Nanobody design against a GYD domain-containing protein

The surface this nanobody covers is mostly helical. One helix presents alanines, a valine and a phenylalanine among polar serines and glutamines, while part of a second helix and some loop residues complete the site. The target is a GYD domain-containing protein from Alphaproteobacteria.

Target sequence: MATANYWLSFMVATERSAAKGVESLRRQSIYAAVQVFDSGYWDETTSFILFEADDDIDVVGKAVVAGLDSDLDLLILRKVSSASARYWGKVTQPTSLGGYVANIARLR

Starting nanobody: EVQLVESGGGLVQPGRSLTLSCAASGFTIRYLATGWYRQAPGKQRELVAAIAALATRYADSVKGRFTISRDNAKNSIYLQMNSLRPEDTALYYCAADDYLAGVTYWGQGTQVTVSS

Folding the sequences together gives this model.
């Protein structure tokens, strides 16, 4: 089974989402997805998680954003051992982000 | 107040199928990692399958034979067990991890016995 180490960082807006619920529940959905991949993840800073998961970054990305609202929330996901990265959601400065994070692409 | 109630266990012959169900009450499973664990006599409890929205995970020993699914409207999870083997004999538990409350909820278990 091919796995990789990742980090993700997120911002969950305080606004309620009609489709996805209140902020605390949308935030919980990120941890729920990570827990399916890695019960031993690291999250001692706020809004940042280190974890192991499937080597396919697009599979991992779709899983961790499934409970979020793309009009309100955002998330950045990166493999630690490679140059693969994705961003998703309400990212207003993607060109600036791309200047710091090589090979970042929008998660489809 | 919080409950997980398993059902669908029983005695079956090798090669046959069973579907386990787990109904949750007192909380909404939509936002939680949920899954099935099993414990055979004299062994440690082991993860069988877990699900959260689009993420799934299976123990290597059941991959390709078991399928976990979730029905948010019924607040329930299911385990479809195909091609059952005597080694699958165990007490099967439903579990849900509530990250906000910092606790794991456990059901009472349903017995699955596979023998000829």
């Amino acid at each position: 089974m091919a796995t990789a180490n990742y980090w993700l960082s997120f911002m969950v807006a305080t606004e309620r989402s009609a489709a996805k619920g209140v902020e605390s529940l949308r935030r919980q959905s990120i941890y729920a997805a990570v827990q399916v991949f890695d019960s031993g993840y690291w999250d001692e800073t706020t809004s940042f998680i280190l974890f192991e998961a499937d080597d396919d970054i697009d599979v991992v990305g779709k899983a961790v954003v499934a409970g979020l609202d793309s009009d309100l929330d955002l998330l950045i996901l990166r493999k630690v051992s490679s140059a693969s990265a994705r961003y998703w959601g309400k990212v207003t400065q993607p060109t600036s982000l791309g200047g710091y994070v090589a090979n970042i692409a929008r998660l489809r | 107040e919080v409950q997980l109630v398993e059902s669908g266990g029983g005695l079956v012959q090798p090669g046959r199928s069973l579907t386990l169900s787990c109904a949750a009450s007192g909380f909404t499973i939509r936002y939680l990692a949920t899954g099935w664990y099993r414990q055979a006599p004299g062994k440690q409890r082991e993860l069988v399958a877990a699900i959260a929205a689009l993420a799934t995970r299976y123990a290597d020993s059941v991959k390709g034979r078991f399928t976990i699914s979730r029905d948010n409207a019924k607040n329930s999870i299911y385990l479809q067990m195909n091609s059952l083997r005597p080694e699958d004999t165990a007490l099967y538990y439903c579990a849900a991890d509530d990250y906000l409350a910092g606790v794991t909820y456990w059901g009472q278990g349903t017995q699955v016995t596979v023998s000829s």

Every complex here is a model, and every binding outcome is predicted from those models rather than measured. Residues are numbered sequentially along each chain, not by an antibody scheme. Each mutant is built on the running best and compared with it, beginning with the starting nanobody, which the model cannot place on the target with confidence.

1. Two swaps come together in the binder's CDR1, Arg30 to Asp and Ala33 to Ser. Predicted affinity rises, and this mutant becomes the running best. The nanobody now takes up a defined position, with Ser33 resting against target Ala32, while Asp30 makes no lasting contact. It is tempting to credit the serine, but reversing a charge near an interface can matter without direct contact, and this pair does not separate the two effects.

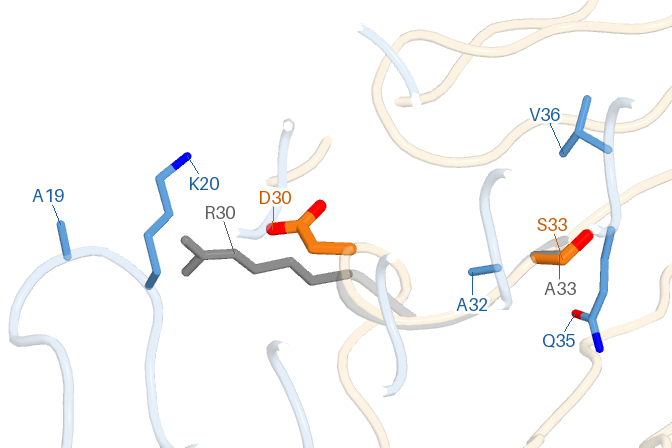
Arg30 to Asp and Ala33 to Ser, with old side chains in gray, new ones in orange, and target residues including Lys20, Ala32 and Val36 in blue. Here and below, any dashes link polar atoms that lie close in one sampled model; the description keeps to bonds found in a majority of the models.

2. Binder Ser33 to His underperforms badly in silico, so the serine stays. Where serine sat against target Ala32, histidine leaves the nanobody without a reliable placement. The likely reason is that an imidazole ring needs more room than this close approach to the helix allows.

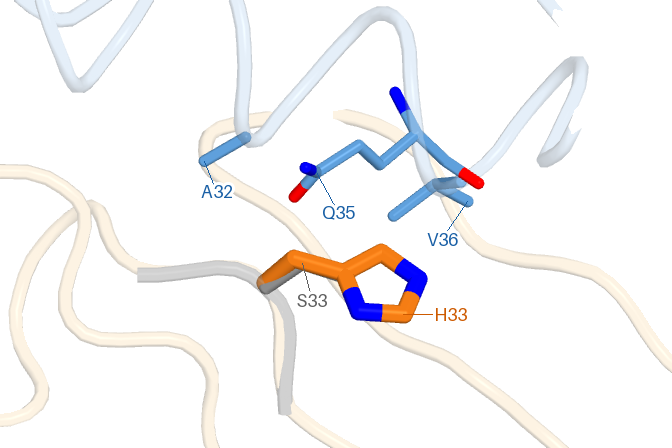
Ser33 to His, laid onto the running best's pose, with target Ala32, Gln35 and Val36.

3. In CDR2, Ala52 to Gly is paired with Leu54 to Ala. By the model, this mutant is much less likely to bind, and it is dropped. Binder Ala52 had touched target Ala32, and Leu54 had lain against Lys62, Ala63 and Ala66 on the target's second helix. With both trimmed, no convincing complex forms. Lost nonpolar surface or a floppier loop could be responsible, and neither swap can be blamed alone.

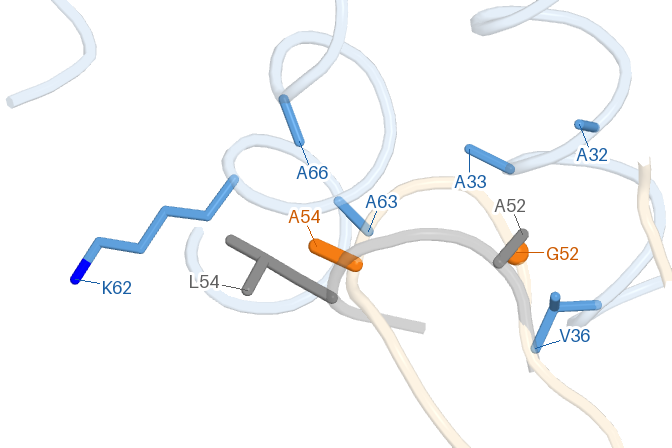
Ala52 to Gly and Leu54 to Ala, near target Ala32, Lys62, Ala63 and Ala66.

4. Thr56 to Leu and Arg57 to His, also in CDR2, leave predicted affinity about where it was, and the running best is unchanged. Threonine only grazed target Val36, and leucine grazes Val36 and Phe37. Histidine leans on Val36 as arginine did. The contacts change little, which fits the outcome.

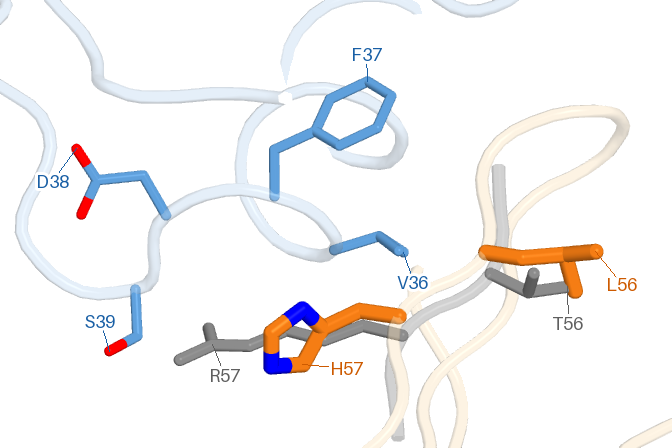
Thr56 to Leu and Arg57 to His, beside target Val36, Phe37, Asp38 and Ser39.

5. Binder Arg57 to Trp is predicted to destabilize the complex severely and is not kept. Arginine's contact with target Val36 gives way to an uncertain placement of the whole nanobody. Since histidine was accommodated, a ring as such is probably not the trouble, but the larger indole may not fit.

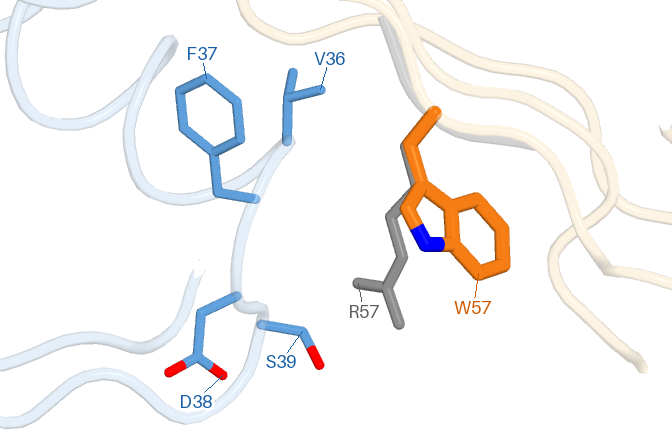
Arg57 to Trp, superimposed on the running best's pose, with target Val36 through Ser39.

6. In CDR3, Leu100 to Ile performs about the same in silico, so leucine remains. Both isomers sit against target Ser24 and Gln28. The mutant adds a backbone hydrogen bond to Gln28, but that brings no evident advantage.

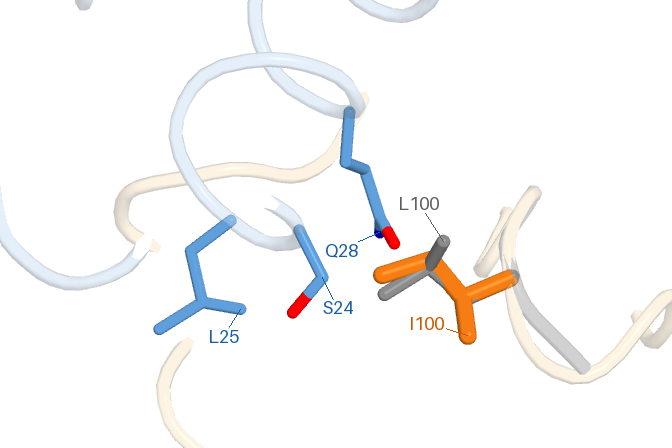
Leu100 to Ile, with target Ser24, Leu25 and Gln28.

7. With Asp98 to Phe in CDR3, predicted affinity falls steeply, and the swap is discarded. Aspartate made a hydrogen bond to target Gln28, whereas the mutant has no dependable binding mode. Phenylalanine cannot offer that side-chain bond, and its bulk may be unwelcome at this polar spot.

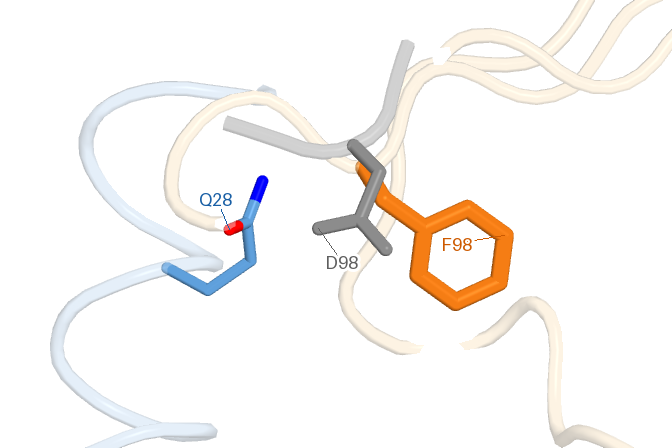
Asp98 to Phe, next to target Gln28.

8. Binder Leu32 to Gln, in CDR1, makes binding far less likely by the model, and leucine is retained. It had nestled against target Gln28, and without it the model cannot settle on a complex. A polar amide may be a poor substitute for that packing, or the leucine may help hold CDR1 in shape.

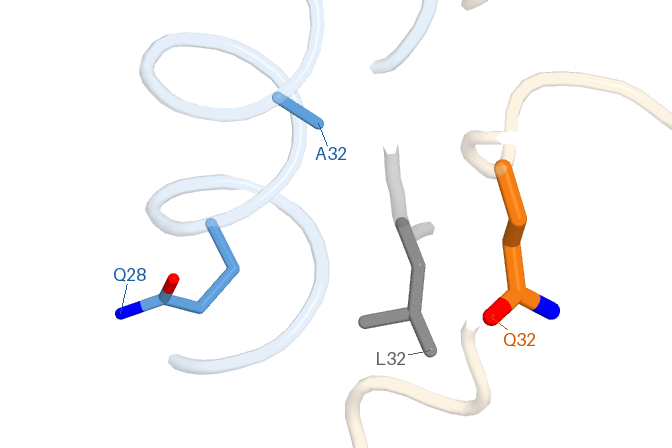
Binder Leu32 to Gln, with target Gln28 and Ala32.

9. Binder Arg57 to Met underperforms by a wide margin in silico, leaving the running best as it is. Methionine might be expected to mimic the arginine stem lying on target Val36, yet no trustworthy pose emerges. Arginine and histidine are both distinctly polar, which suggests that a greasy chain alone is not enough here.

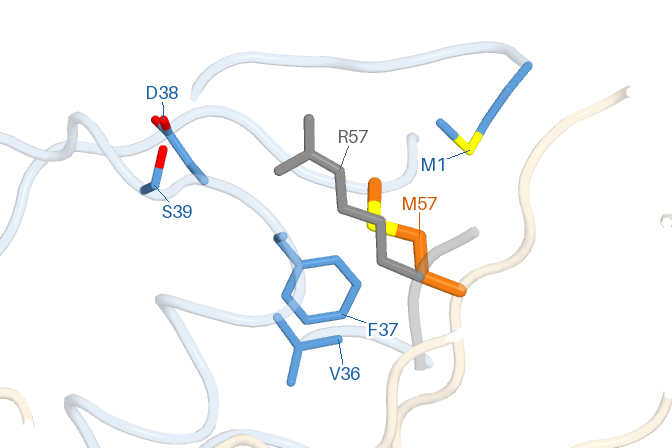
Arg57 to Met, with target Met1 and Val36 through Ser39.

10. Ala52 to Phe in CDR2 is predicted to stabilize the complex and gives the new running best. Alanine reached only target Ala32, while the ring spreads across Ser29, Ala32 and Ala33. These small side chains probably leave a shallow shelf on the helix that suits a flat aromatic group. The gain comes even though binder Leu54 loses its contacts with target Lys62, Ala63 and Ala66.

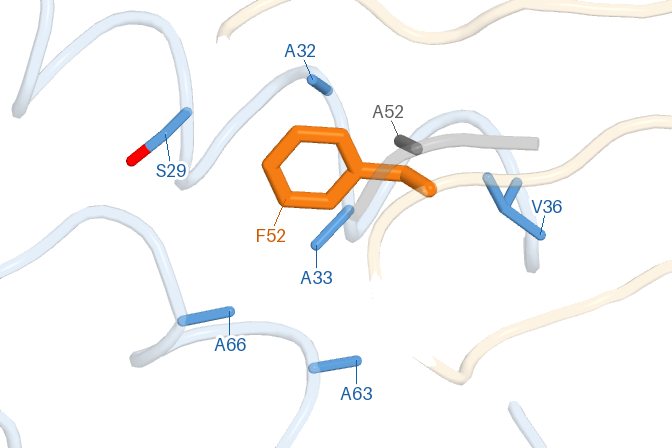
Ala52 to Phe, among target Ser29, Ala32, Ala33, Val36, Ala63 and Ala66.

11. Binder Asp98 to Ser is about as likely to bind as the running best, by the model, and is not carried forward. Serine keeps the hydrogen bond to target Gln28. Set beside the phenylalanine result, this suggests that the position needs a small hydrogen-bonding group more than a negative charge.

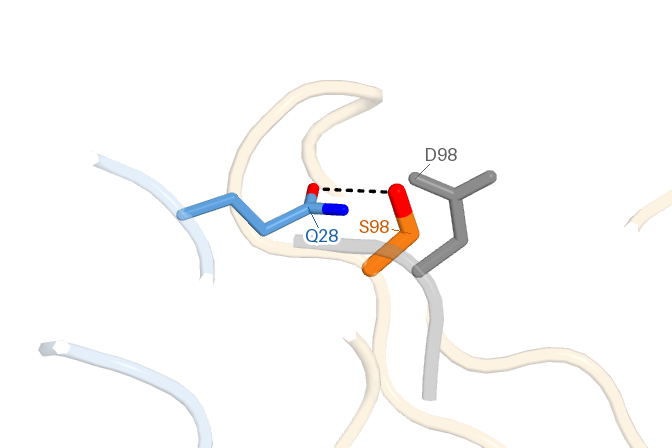
Asp98 to Ser, next to target Gln28.

12. With Ala55 to Trp in CDR2, predicted affinity falls, so alanine stays. Its methyl group sat against target Val36 and Phe37. Tryptophan keeps Phe37, gives up Val36 and reaches Lys62, Ala63 and Ala66. Elsewhere in the binder, Leu32 gains contact with target Gln28, Phe52 picks up Val36, and Tyr99 trades its packing on Gln28 for a backbone hydrogen bond. The large ring seems to nudge the whole interface into a less favorable arrangement, despite the new contacts.

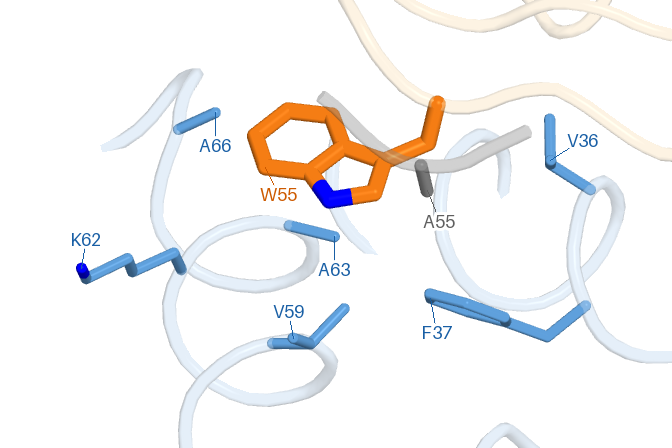
Ala55 to Trp, with target Val36, Phe37, Val59, Lys62, Ala63 and Ala66.

13. Binder Arg57 to Val is predicted to be strongly destabilizing and is set aside. In the running best, arginine lies across target Val36 and Phe37, but the mutant cannot be positioned with any assurance. Short, branched and nonpolar, valine probably lacks both the reach and the polarity this position favors.

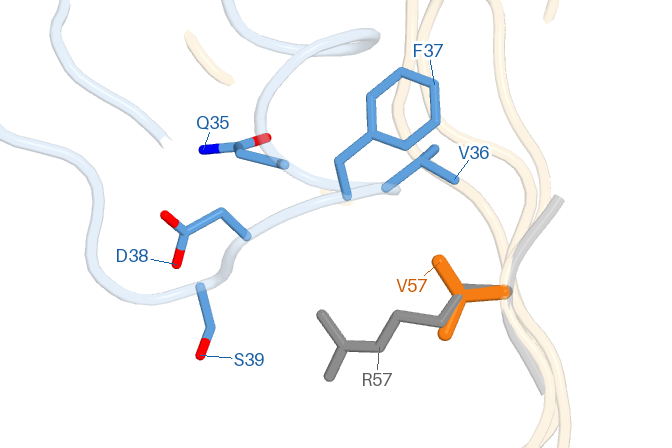
Arg57 to Val, overlaid on the running best's pose, with target Gln35 through Ser39.

14. Binder Ser33 to Ile sends predicted affinity sharply down, and serine is kept. The snug contact with target Ala32 is replaced by an ill-defined complex. As with histidine, crowding against the helix is the simplest reading.

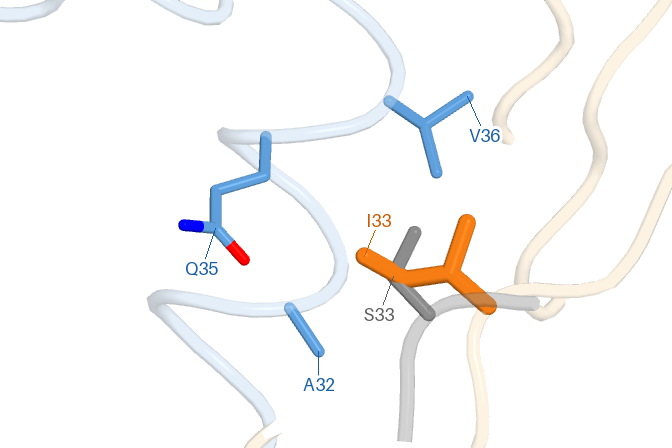
Ser33 to Ile, facing target Ala32, Gln35 and Val36.

15. Leu54 to Thr in CDR2 outperforms the running best in silico and takes its place. Leucine no longer had a steady partner on the target, and threonine merely brushes Lys62 and Ala63, so the contacts do not really explain the gain. A smaller, more polar residue may simply suit a position that is now largely exposed.

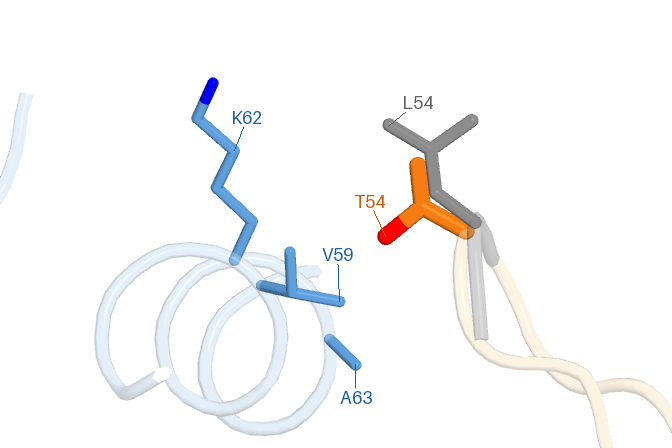
Leu54 to Thr, near target Val59, Lys62 and Ala63.

16. Binder Ser33 to Pro is much less likely to bind, by the model, and is not adopted. Proline still touches target Ala32, and a salt bridge appears between binder Lys63 and target Asp54. However, binder Tyr31 loses its hydrogen bond to the backbone of target Lys20. Proline restricts the main chain and lacks an amide hydrogen, so it may distort CDR1 even while fitting locally.

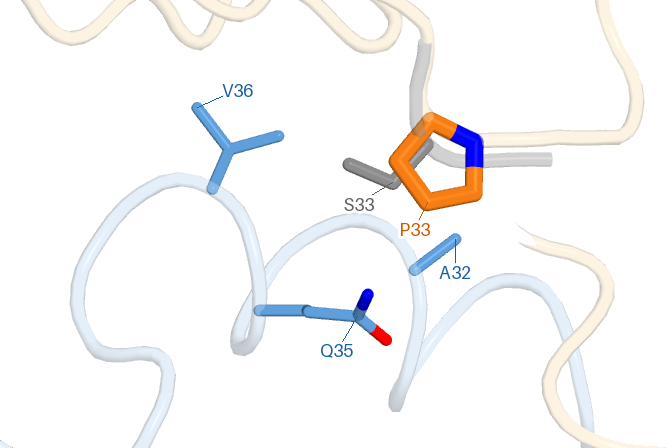
Ser33 to Pro, with target Ala32, Gln35 and Val36.

17. Binder Phe52 to Gln underperforms heavily in silico, and phenylalanine remains. The ring had covered target Ser29, Ala32 and Ala33, and with glutamine the model finds no secure docking. Both alanine and phenylalanine support a complex, so the likely problem is a flexible polar amide on a largely nonpolar patch.

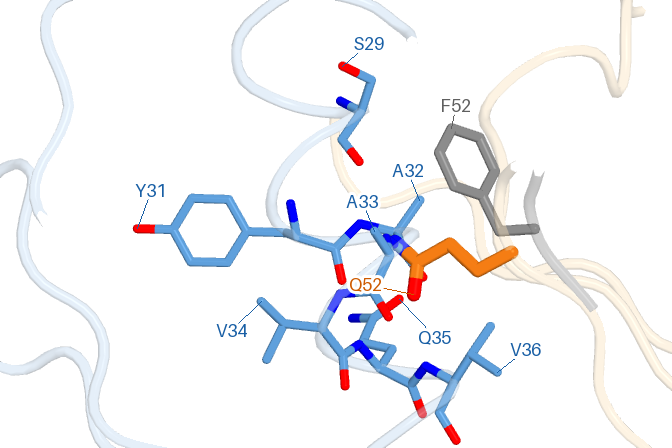
Phe52 to Gln, laid onto the running best's pose, with target residues including Ser29, Ala32 and Ala33.

18. For binder Arg57 to Tyr, the fall in predicted affinity is large, and the running best stands. Arginine here both rests on target Val36 and hydrogen-bonds to the backbone of Gln35 and Val36, whereas the mutant has no well-defined pose. A rigid phenol probably cannot reproduce that combination, although the earlier histidine result cautions against treating arginine as the only option.

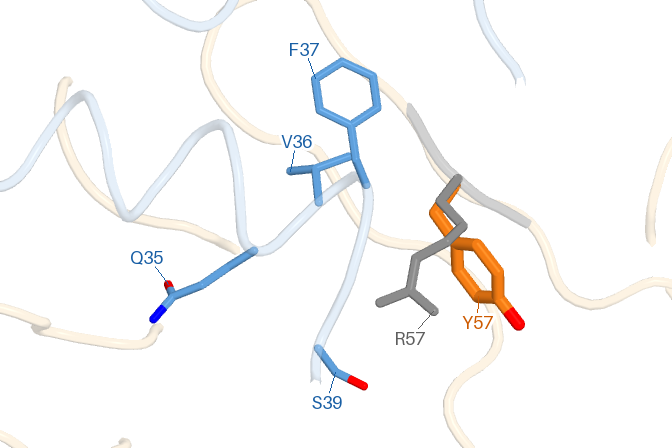
Arg57 to Tyr, superimposed on the running best's pose, with target Gln35, Val36, Phe37 and Ser39.

19. Binder Ser33 to Ala, a return to the starting residue, makes no appreciable difference in silico, so serine stays. Either side chain sits against target Ala32, which suggests that small size matters more than the hydroxyl. It also hints that Asp30 contributed to the first gain, though the design has changed since then and that swap was never tested alone.

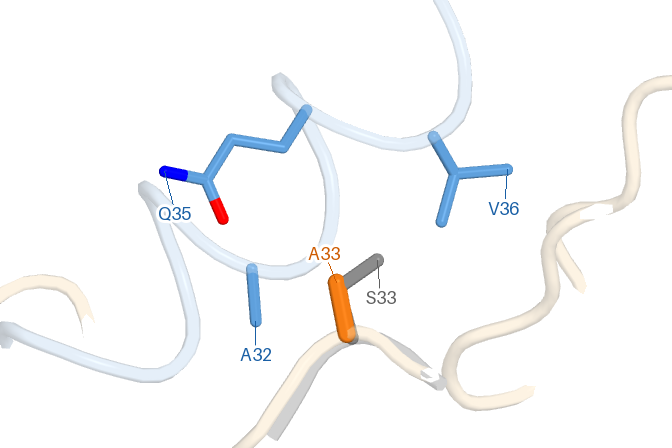
Ser33 to Ala, with target Ala32, Gln35 and Val36.

The overall best is mutant 15, which carries Arg30 to Asp, Ala33 to Ser, Ala52 to Phe and Leu54 to Thr. It far outperforms the starting nanobody in silico, though confidence in its modelled interface is only moderate.

Final nanobody: EVQLVESGGGLVQPGRSLTLSCAASGFTIDYLSTGWYRQAPGKQRELVAAIFATATRYADSVKGRFTISRDNAKNSIYLQMNSLRPEDTALYYCAADDYLAGVTYWGQGTQVTVSS

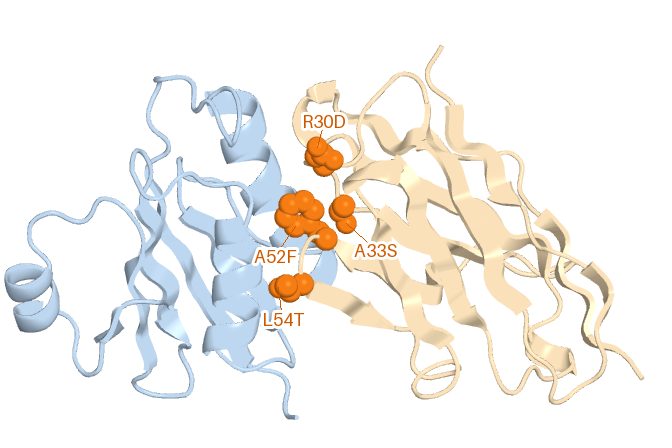
The whole final complex, with the target in pale blue, the binder in pale orange, and side chains that differ from the start as orange spheres.

The predictions favor a binder that lays all three CDRs along the target helix running from Ser24 to Phe37. In CDR2, they favor an aromatic ring at position 52 over target Ser29, Ala32 and Ala33, a small alanine at 55 against Val36 and Phe37, and arginine at 57 bonding to the backbone at the end of the helix. Histidine is the only replacement tolerated at 57, and it was tested only alongside Thr56 to Leu. With Phe52 present, threonine is preferred to leucine at 54.

In CDR1, the model prefers serine or alanine at 33, facing target Ala32, and leucine over glutamine at 32. Binder Tyr31 bonds to the backbone of target Lys20 and rests on Leu25. In CDR3, position 98 suits a small hydrogen-bonding partner for target Gln28, and 100 accepts leucine or isoleucine. Binder Asp97 bonds to target Gln35, and Tyr99 lies against target Gln28 and Tyr31. Like binder Tyr31, these two were never varied, so their importance is inferred from contacts alone.

The predictions argue against bulk or proline at binder position 33, glutamine at 32 or 52, large aromatics at 55 or 98, hydrophobic replacements for Arg57, and trimming 52 and 54 together. Added bulk is favored only at 52, where the target's own side chains are small enough to leave room for it.